Tuning a nanobody against a thioredoxin domain-containing protein

The target is a thioredoxin domain-containing protein from Alphaproteobacteria: MLKRFTAIFVFILATVGLSTNAQARSDEIYGFMSWDAAAVQAAIVNGEQVVVNVWAEWCPSCRAQRKTLHAVLQQNPDAYADVKVFAINIDDRPRPQQVGSHRISGSAARTTLIFFNGGVEVAVYGGQQAGQIADLLSF

The starting nanobody, numbered sequentially rather than by an antibody scheme, is: EVQLVESGGGLVQAGESLRLSCAASGSDSDDPSFGWYRQPPGKQREGVAAIFASGVIGYAESVKGRFAISKANAKNTVYLQMNSLRPEDTAVYYCKVFVDGRFYWGQGTQVTVSS

Computed backbone of the complex, before any changes:
């Protein structure tokens, strides 16, 4: 019997890199990437800096949160060049049910940013000021 | 200049607890953000926990539910309470502070968890 499989194989390694990738949707004015579960999982496992934005078009606080996040990223484009931002519109179908340890439970999940950096996961809800977002990105 | 001094490391048996402290000096910040990192033997440094000026706290998945980060702003000190320790938690633990737009690291404290 083969003792245990030490190295976890299932590092779906980018083997599924299709998901388009990289393309912002035509309705995405800040250039946040479309949700891509494999790309997000790969980035998190690699210890990369990832931000997940949970939002809805009809949600004013969501739009404000997105604007503030974008503005912070633009204040220091070189410092944030490696930050990957993915967006989940809660009205999209299909929609992810969970990101990291956070459940996406319909409209109650909106106005949320989930930060991953160095293996540490932090979620914040509601609107944040630019200084708070910069603080969360500095980890 | 900001200096960080970690303390509280040591040798313990699996299942026991330790509390790390890290005191920051040389800064006038009222509400600094702190992080705890660790470097296991032969591995890269990894994040463990963070506590931000807003009071927001994050953890690495491997320590969630067992470790607790807190801070005492009046003392410019961050703590890491480590419960239910496992041999896999053996590492040099470092604190990190973000103050005045700059990061500062401590010298590290060794934690060894024996089975």
């Amino acid at each position: 019997m083969l003792k245990r499989f030490t190295a976890i194989f299932v590092f779906i390694l980018a083997t599924v890199g299709l998901s388009t990738n990289a393309q912002a949707r035509s309705d995405e004015i800040y250039g946040f990437m479309s949700w891509d579960a494999a790309a997000v999982q790969a980035a998190i496992v690699n210890g990369e800096q990832v931000v997940v934005n949970v939002w809805a078009e009809w949600c004013p606080s969501c739009r404000a949160q997105r604007k503030t996040l974008h503005a912070v990223l633009q204040q220091n484009p070189d410092a944030y060049a490696d930050v990957k931002v993915f967006a989940i519109n809660i009205d999209d179908r299909p929609r992810p049910q969970q990101v990291g340890s956070h459940r996406i439970s319909g409209s109650a999940a909106r106005t949320t940013l989930i930060f991953f950096n160095g293996g540490v996961e932090v979620a914040v809800y509601g609107g944040q000021q630019a200084g708070q977002i910069a603080d969360l990105l500095s980890f | 200049e900001v200096q960080l001094v970690e303390s509280g490391g040591g040798l313990v048996q699996a299942g026991e607890s330790l509390r790390l402290s890290c005191a920051a000096s040389g800064s006038d910040s009222d509400d600094p953000s702190f992080g705890w990192y660790r470097q296991p033997p032969g591995k890269q440094r990894e994040g463990v926990a963070a506590i931000f000026a807003s009071g927001v706290i994050g953890y690495a998945e491997s320590v969630k539910g067992r470790f607790a980060i807190s801070k005492a702003n009046a003392k410019n000190t961050v703590y890491l309470q480590m419960n239910s320790l496992r041999p896999e938690d053996t590492a040099v633990y470092y604190c990190k502070v973000f103050v005045d737009g700059r990061f500062y690291w401590g010298q590290g404290t060794q934690v060894t968890v024996s089975s």

All structures and changes in binding described here are computed predictions, untested by experiment.

What does F98H, in the binder's CDR3, do to the starting design?

Result: It is expected to enhance affinity. Phe98 rests against the target's Ser138, whereas His98 hydrogen-bonds to target Asp135 and packs against Phe139. Giving the acidic Asp135 a polar partner may outweigh the loss of its bond to the backbone of binder Ala53. This variant becomes the template, the best design so far, on which further mutations are made.

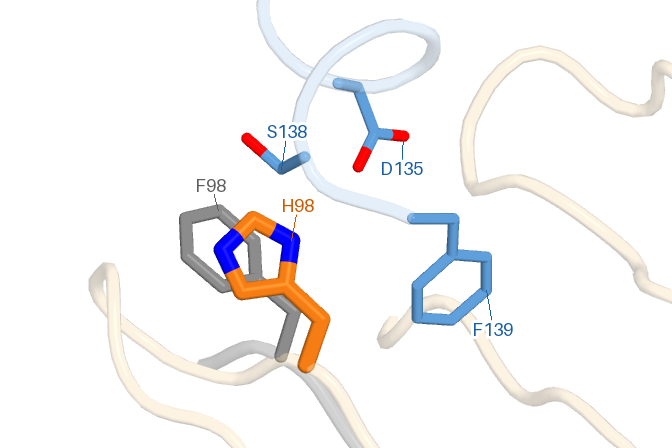
F98H is shown with the old side chain in gray, the new one in orange, and target Asp135, Ser138 and Phe139 in blue. These views use one predicted model apiece and draw its polar contacts as dashes; the discussion ignores those that don't recur across predictions.

How does F52Y+F103H, spanning CDR2 and CDR3, fare?

Result: Predicted affinity is about the same, and the template stays. Tyr52 keeps the phenylalanine's contacts with target Val122, Asp135, Leu136 and Phe139 and adds a hydrogen bond to Asn117. His103 bonds to the backbone of target Ser138 but gives up contact with Phe139. Binder Ala53 and His98 also gain hydrogen bonds. Such bonds may only repay the cost of taking polar groups out of water.

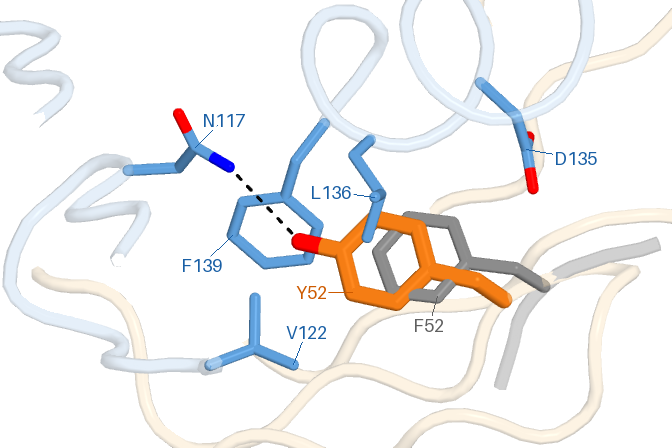
F52Y is shown with target Asn117, Val122, Asp135, Leu136 and Phe139.

What happens with Y59V in CDR2?

Result: A large loss is predicted. Tyr59 makes a backbone-to-backbone hydrogen bond with Glu121, in a target strand, while Val59 only grazes Val120 and Glu121. A new bond from binder Tyr37 to the backbone of target Phe139 does not compensate. The tyrosine side chain may help hold its own backbone in place.

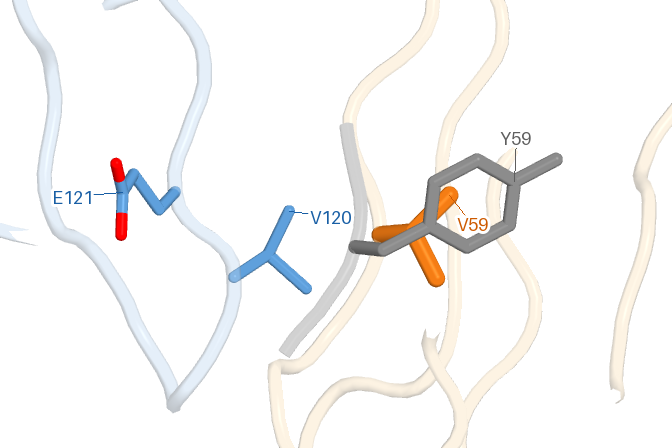
Y59V is shown with target Val120 and Glu121.

What about Y59W+H98K?

Result: No clear change in affinity is expected, so neither mutation is kept. Trp59 preserves the backbone bond to target Glu121. Lys98 replaces histidine's hydrogen bond to target Asp135 with a salt bridge, bonds to Ser138 and still touches Phe139. Both residues seem tolerated, although one could be masking the other's effect.

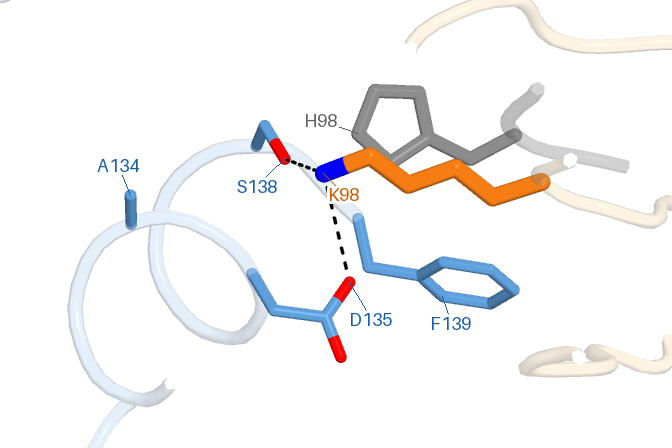
H98K is shown with target Ala134, Asp135, Ser138 and Phe139.

How does the template respond to S33Y+Y59M, in CDR1 and CDR2?

Result: The pair is expected to reduce affinity sharply. In the template, Ser33 bonds to target Asp135 and touches Phe139, while binder Tyr59 pairs with target Glu121. The variant cannot be placed reliably on the target. Crowding at position 33 and loss of the ring at 59 are both plausible causes.

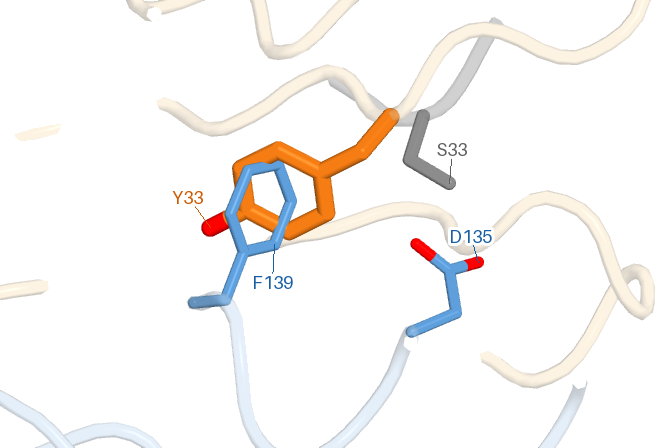
S33Y is laid onto the template's pose beside target Asp135 and Phe139.

What does adding a hydroxyl through F103Y do?

Result: Predicted affinity holds level, and the template is unchanged. Phe103 lies against target Ser138 and Phe139. Tyr103 keeps the Ser138 contact and bonds to that residue's backbone but leaves Phe139, apparently an even trade.

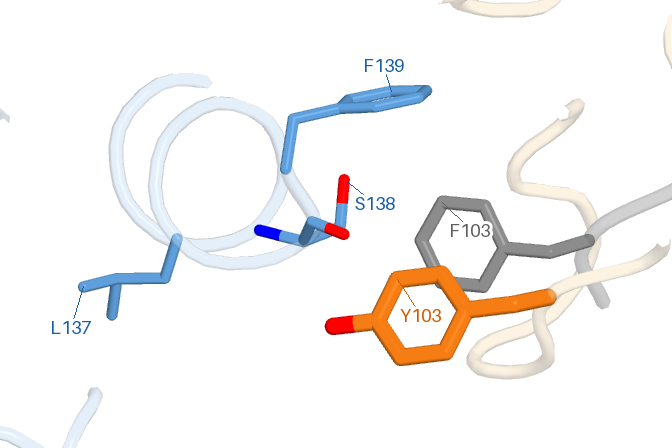
F103Y is shown with target Leu137, Ser138 and Phe139.

What follows from placing a charge in CDR1 with F34R?

Result: The prediction is essentially unchanged, and the mutation is set aside. Phe34 only brushes target Phe139, and Arg34 makes no lasting contact with the target. Although binder His98 loses its contact with target Phe139, position 34 seems to contribute little.

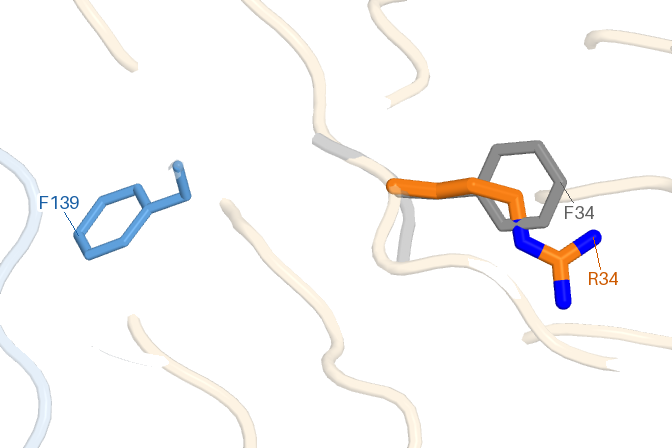
F34R is shown with target Phe139.

How does H98Y compare with the template?

Result: It brings a predicted loss. Tyr98 leans on target Ser138, as the original phenylalanine does, and gives up histidine's bond to Asp135 and contact with Phe139. Binder Ser33 also loses touch with target Phe139. The larger ring may be less able than histidine or lysine to present a hydrogen-bond donor to the aspartate.

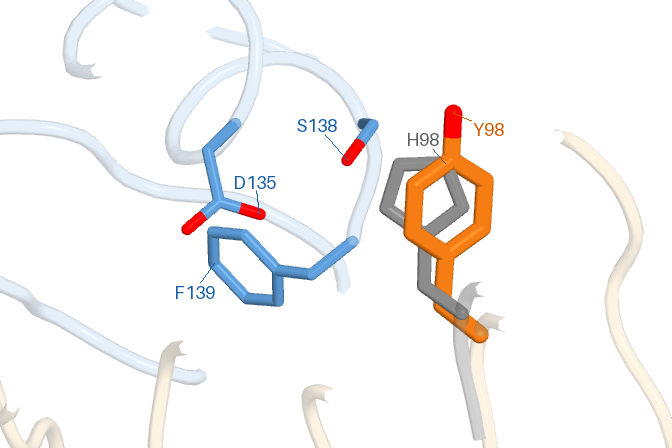
H98Y is shown with target Asp135, Ser138 and Phe139.

What is the effect of S33V+F103H?

Result: This variant gives a predicted gain and becomes the template. Val33 trades serine's hydrogen bond to target Asp135 for packing against that residue, and still touches Phe139. His103 only skims target Ser138, where phenylalanine meets both Ser138 and Phe139. Binder His98 shifts from target Asp135 and Phe139 to Ser138, so its hydrogen bond appears dispensable here. Valine's nonpolar packing may explain the gain, but the two mutations are not tested apart.

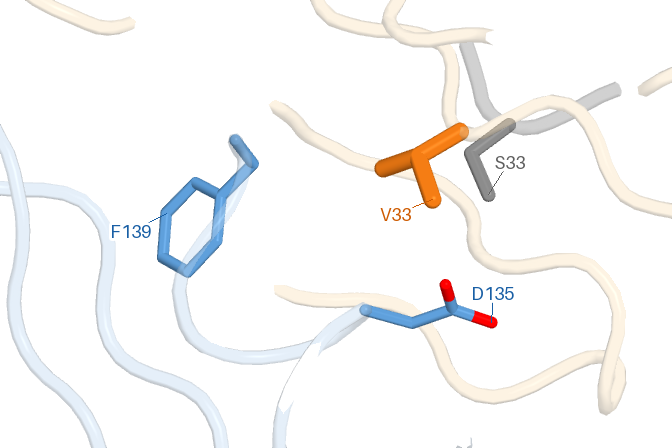
S33V is shown with target Asp135 and Phe139.

What happens when G58I gives a CDR2 glycine a side chain?

Result: Affinity is expected to fall steeply. Gly58 lies in light contact with the target strand at Val120, Glu121 and Val122, and with isoleucine no dependable binding arrangement emerges. There may be no room for a branched side chain so near the strand.

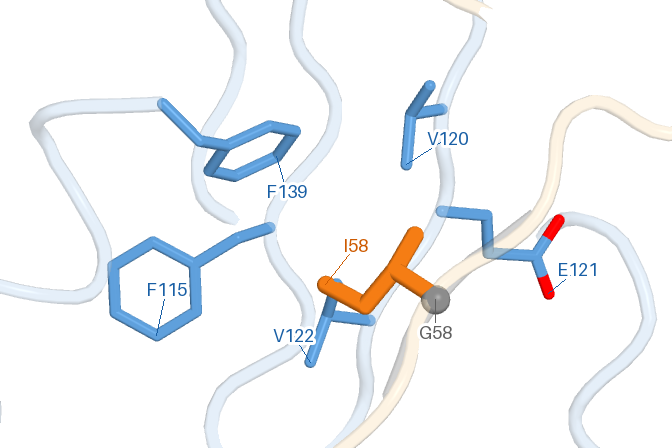
G58I is laid onto the template's pose near target Phe115, Val120, Glu121, Val122 and Phe139.

How about G58A+Y59T?

Result: The predicted loss is large. The model finds no trustworthy placement, so neither the close approach of position 58 nor the backbone bond from 59 to target Glu121 can be assessed. Even a methyl group at 58 may be too much, though Thr59 could share the responsibility.

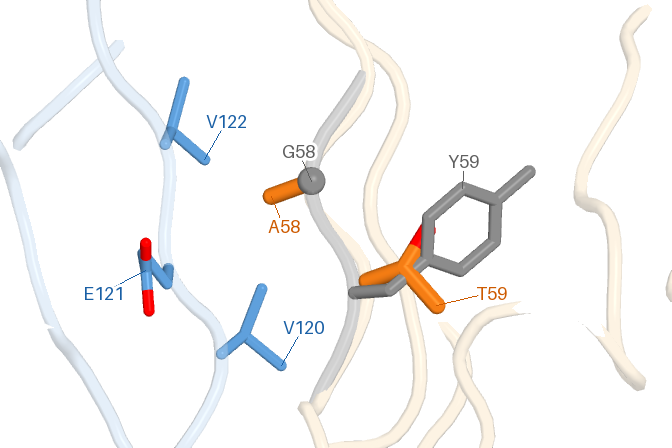
G58A+Y59T is laid onto the template's pose near target Val120, Glu121 and Val122.

What does a polar ring do there, in G58H?

Result: It is expected to reduce affinity greatly. Glycine's light contact with the target strand gives way to an uncertain complex. Since polar histidine fares like nonpolar isoleucine, the likelier issue is size, or a backbone shape that favors glycine.

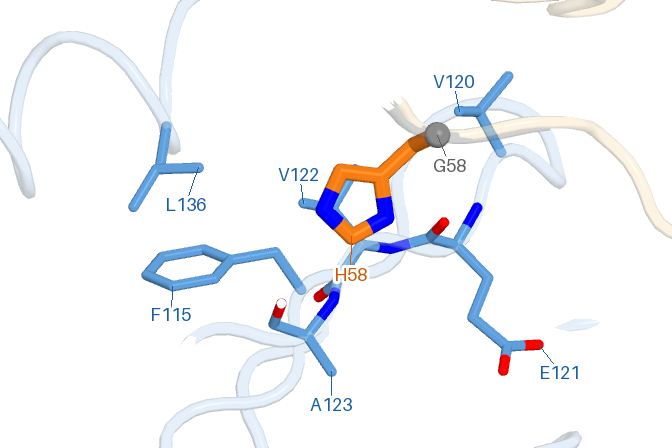
G58H is laid onto the template's pose near target Phe115, Val120 to Ala123, and Leu136.

How does P32I, in CDR1, fare?

Result: It is expected to enhance affinity, and it joins the template. Neither Pro32 nor Ile32 touches the target consistently, so the contacts do not explain the gain. Removing proline's backbone constraint might let the loop settle better around neighboring Val33.

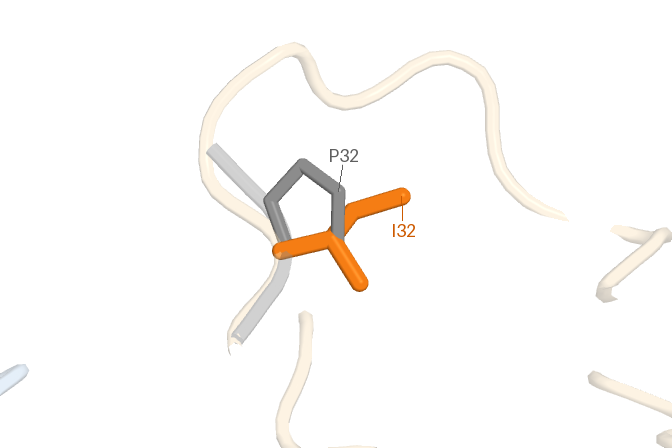
P32I is shown with no target residue close enough to draw.

What does Y59T do by itself?

Result: A loss is predicted, and Tyr59 stays. Threonine retains the backbone bond to target Glu121, so that contact does not account for the difference. Taken with the valine and tryptophan variants, this suggests that a large aromatic side chain supports the segment better than a small branched one.

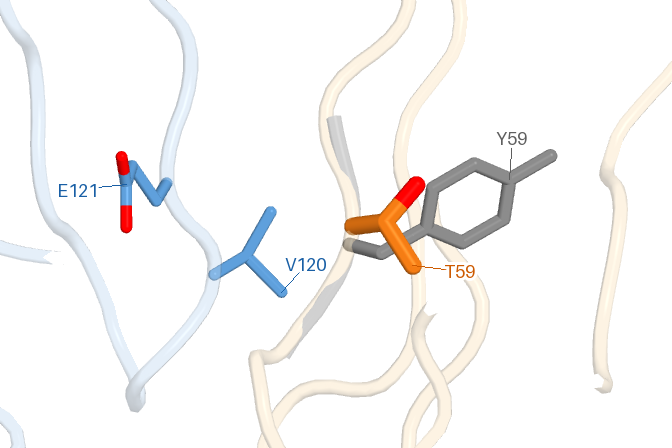
Y59T is shown with target Val120 and Glu121.

What comes of G58L?

Result: Predicted affinity drops sharply. Where Gly58 sits lightly against target Val120 to Val122, the leucine variant has no convincing fit. Leucine branches farther from the backbone than isoleucine yet fares similarly, which again points to a need for glycine.

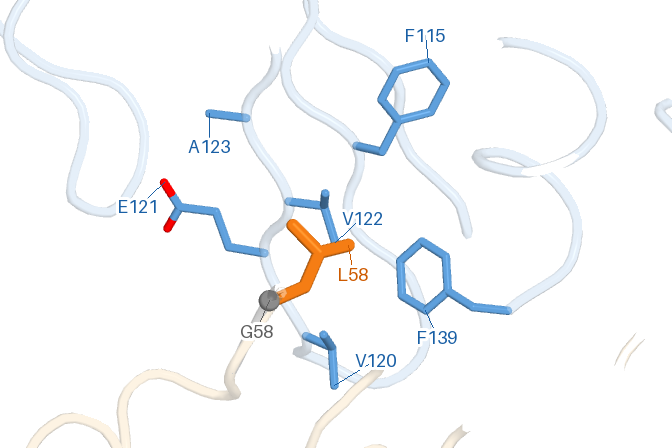
G58L is laid onto the template's pose near target Phe115, Val120 to Ala123, and Phe139.

What happens when V33T swaps a methyl for a hydroxyl?

Result: The swap is expected to reduce affinity. Thr33 hydrogen-bonds to target Asp135 but loses valine's packing against Asp135 and Phe139. Binder Tyr37 also loses its bond to the backbone of target Phe139. A new bond from binder His98 to target Ser138 does not make up for this, nor does separating binder Asp31 from the like-charged target Asp135. Because threonine and valine are similar in shape, nonpolar character seems to matter here.

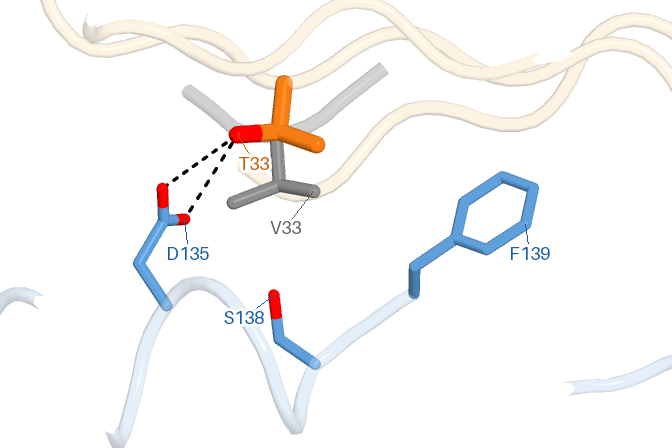
V33T is shown with target Asp135, Ser138 and Phe139.

How does F52Y behave alone on this template?

Result: It gives a predicted loss, and Phe52 is retained. Tyr52 again keeps the ring's contacts and bonds to target Asn117. Binder Tyr37, Ala53 and Val56 gain contacts, but Val33 comes away from target Asp135, and binder Tyr37 loses its bond to target Phe139. The hydroxyl may rearrange its neighbors for no net benefit, since neither variant carrying it improves on its template.

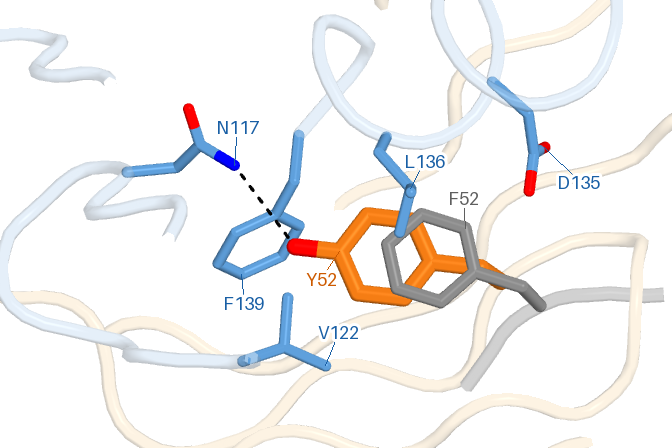
F52Y is shown with target Asn117, Val122, Asp135, Leu136 and Phe139.

The best design overall carries P32I+S33V+F98H+F103H and has a large predicted gain over the start, with a confidently modelled interface: EVQLVESGGGLVQAGESLRLSCAASGSDSDDIVFGWYRQPPGKQREGVAAIFASGVIGYAESVKGRFAISKANAKNTVYLQMNSLRPEDTAVYYCKVHVDGRHYWGQGTQVTVSS

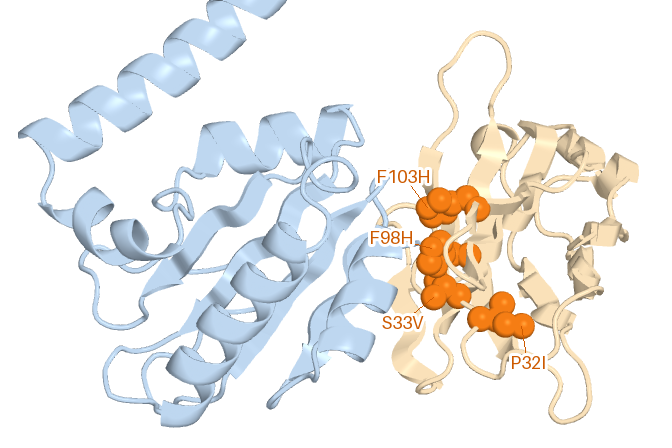
The final complex is shown with the target in pale blue, the binder in pale orange and the mutated side chains as orange spheres.

The predictions favor a binder that engages two parts of this target. Along the target's Gly118 to Val124, backbone pairing appears central: binder Gly47 bonds to target Gly118, and binder Tyr59 to target Glu121. This stretch does best with glycine at binder position 58 and a large aromatic residue at 59.

Around the target's Asp135 to Phe139, the predictions favor nonpolar packing from binder Val33, Ala50 and Phe52, supported by a hydrogen bond from Tyr37. In the binder's loops, histidine is preferred to phenylalanine or tyrosine at 98, and isoleucine to proline at 32, while 103 appears to accept several kinds of ring.

The changes to avoid are a side chain at 58, a small branched residue at 59, and threonine or possibly a bulky ring at 33. An added hydrogen bond is no assurance of a predicted gain, especially when it displaces existing packing.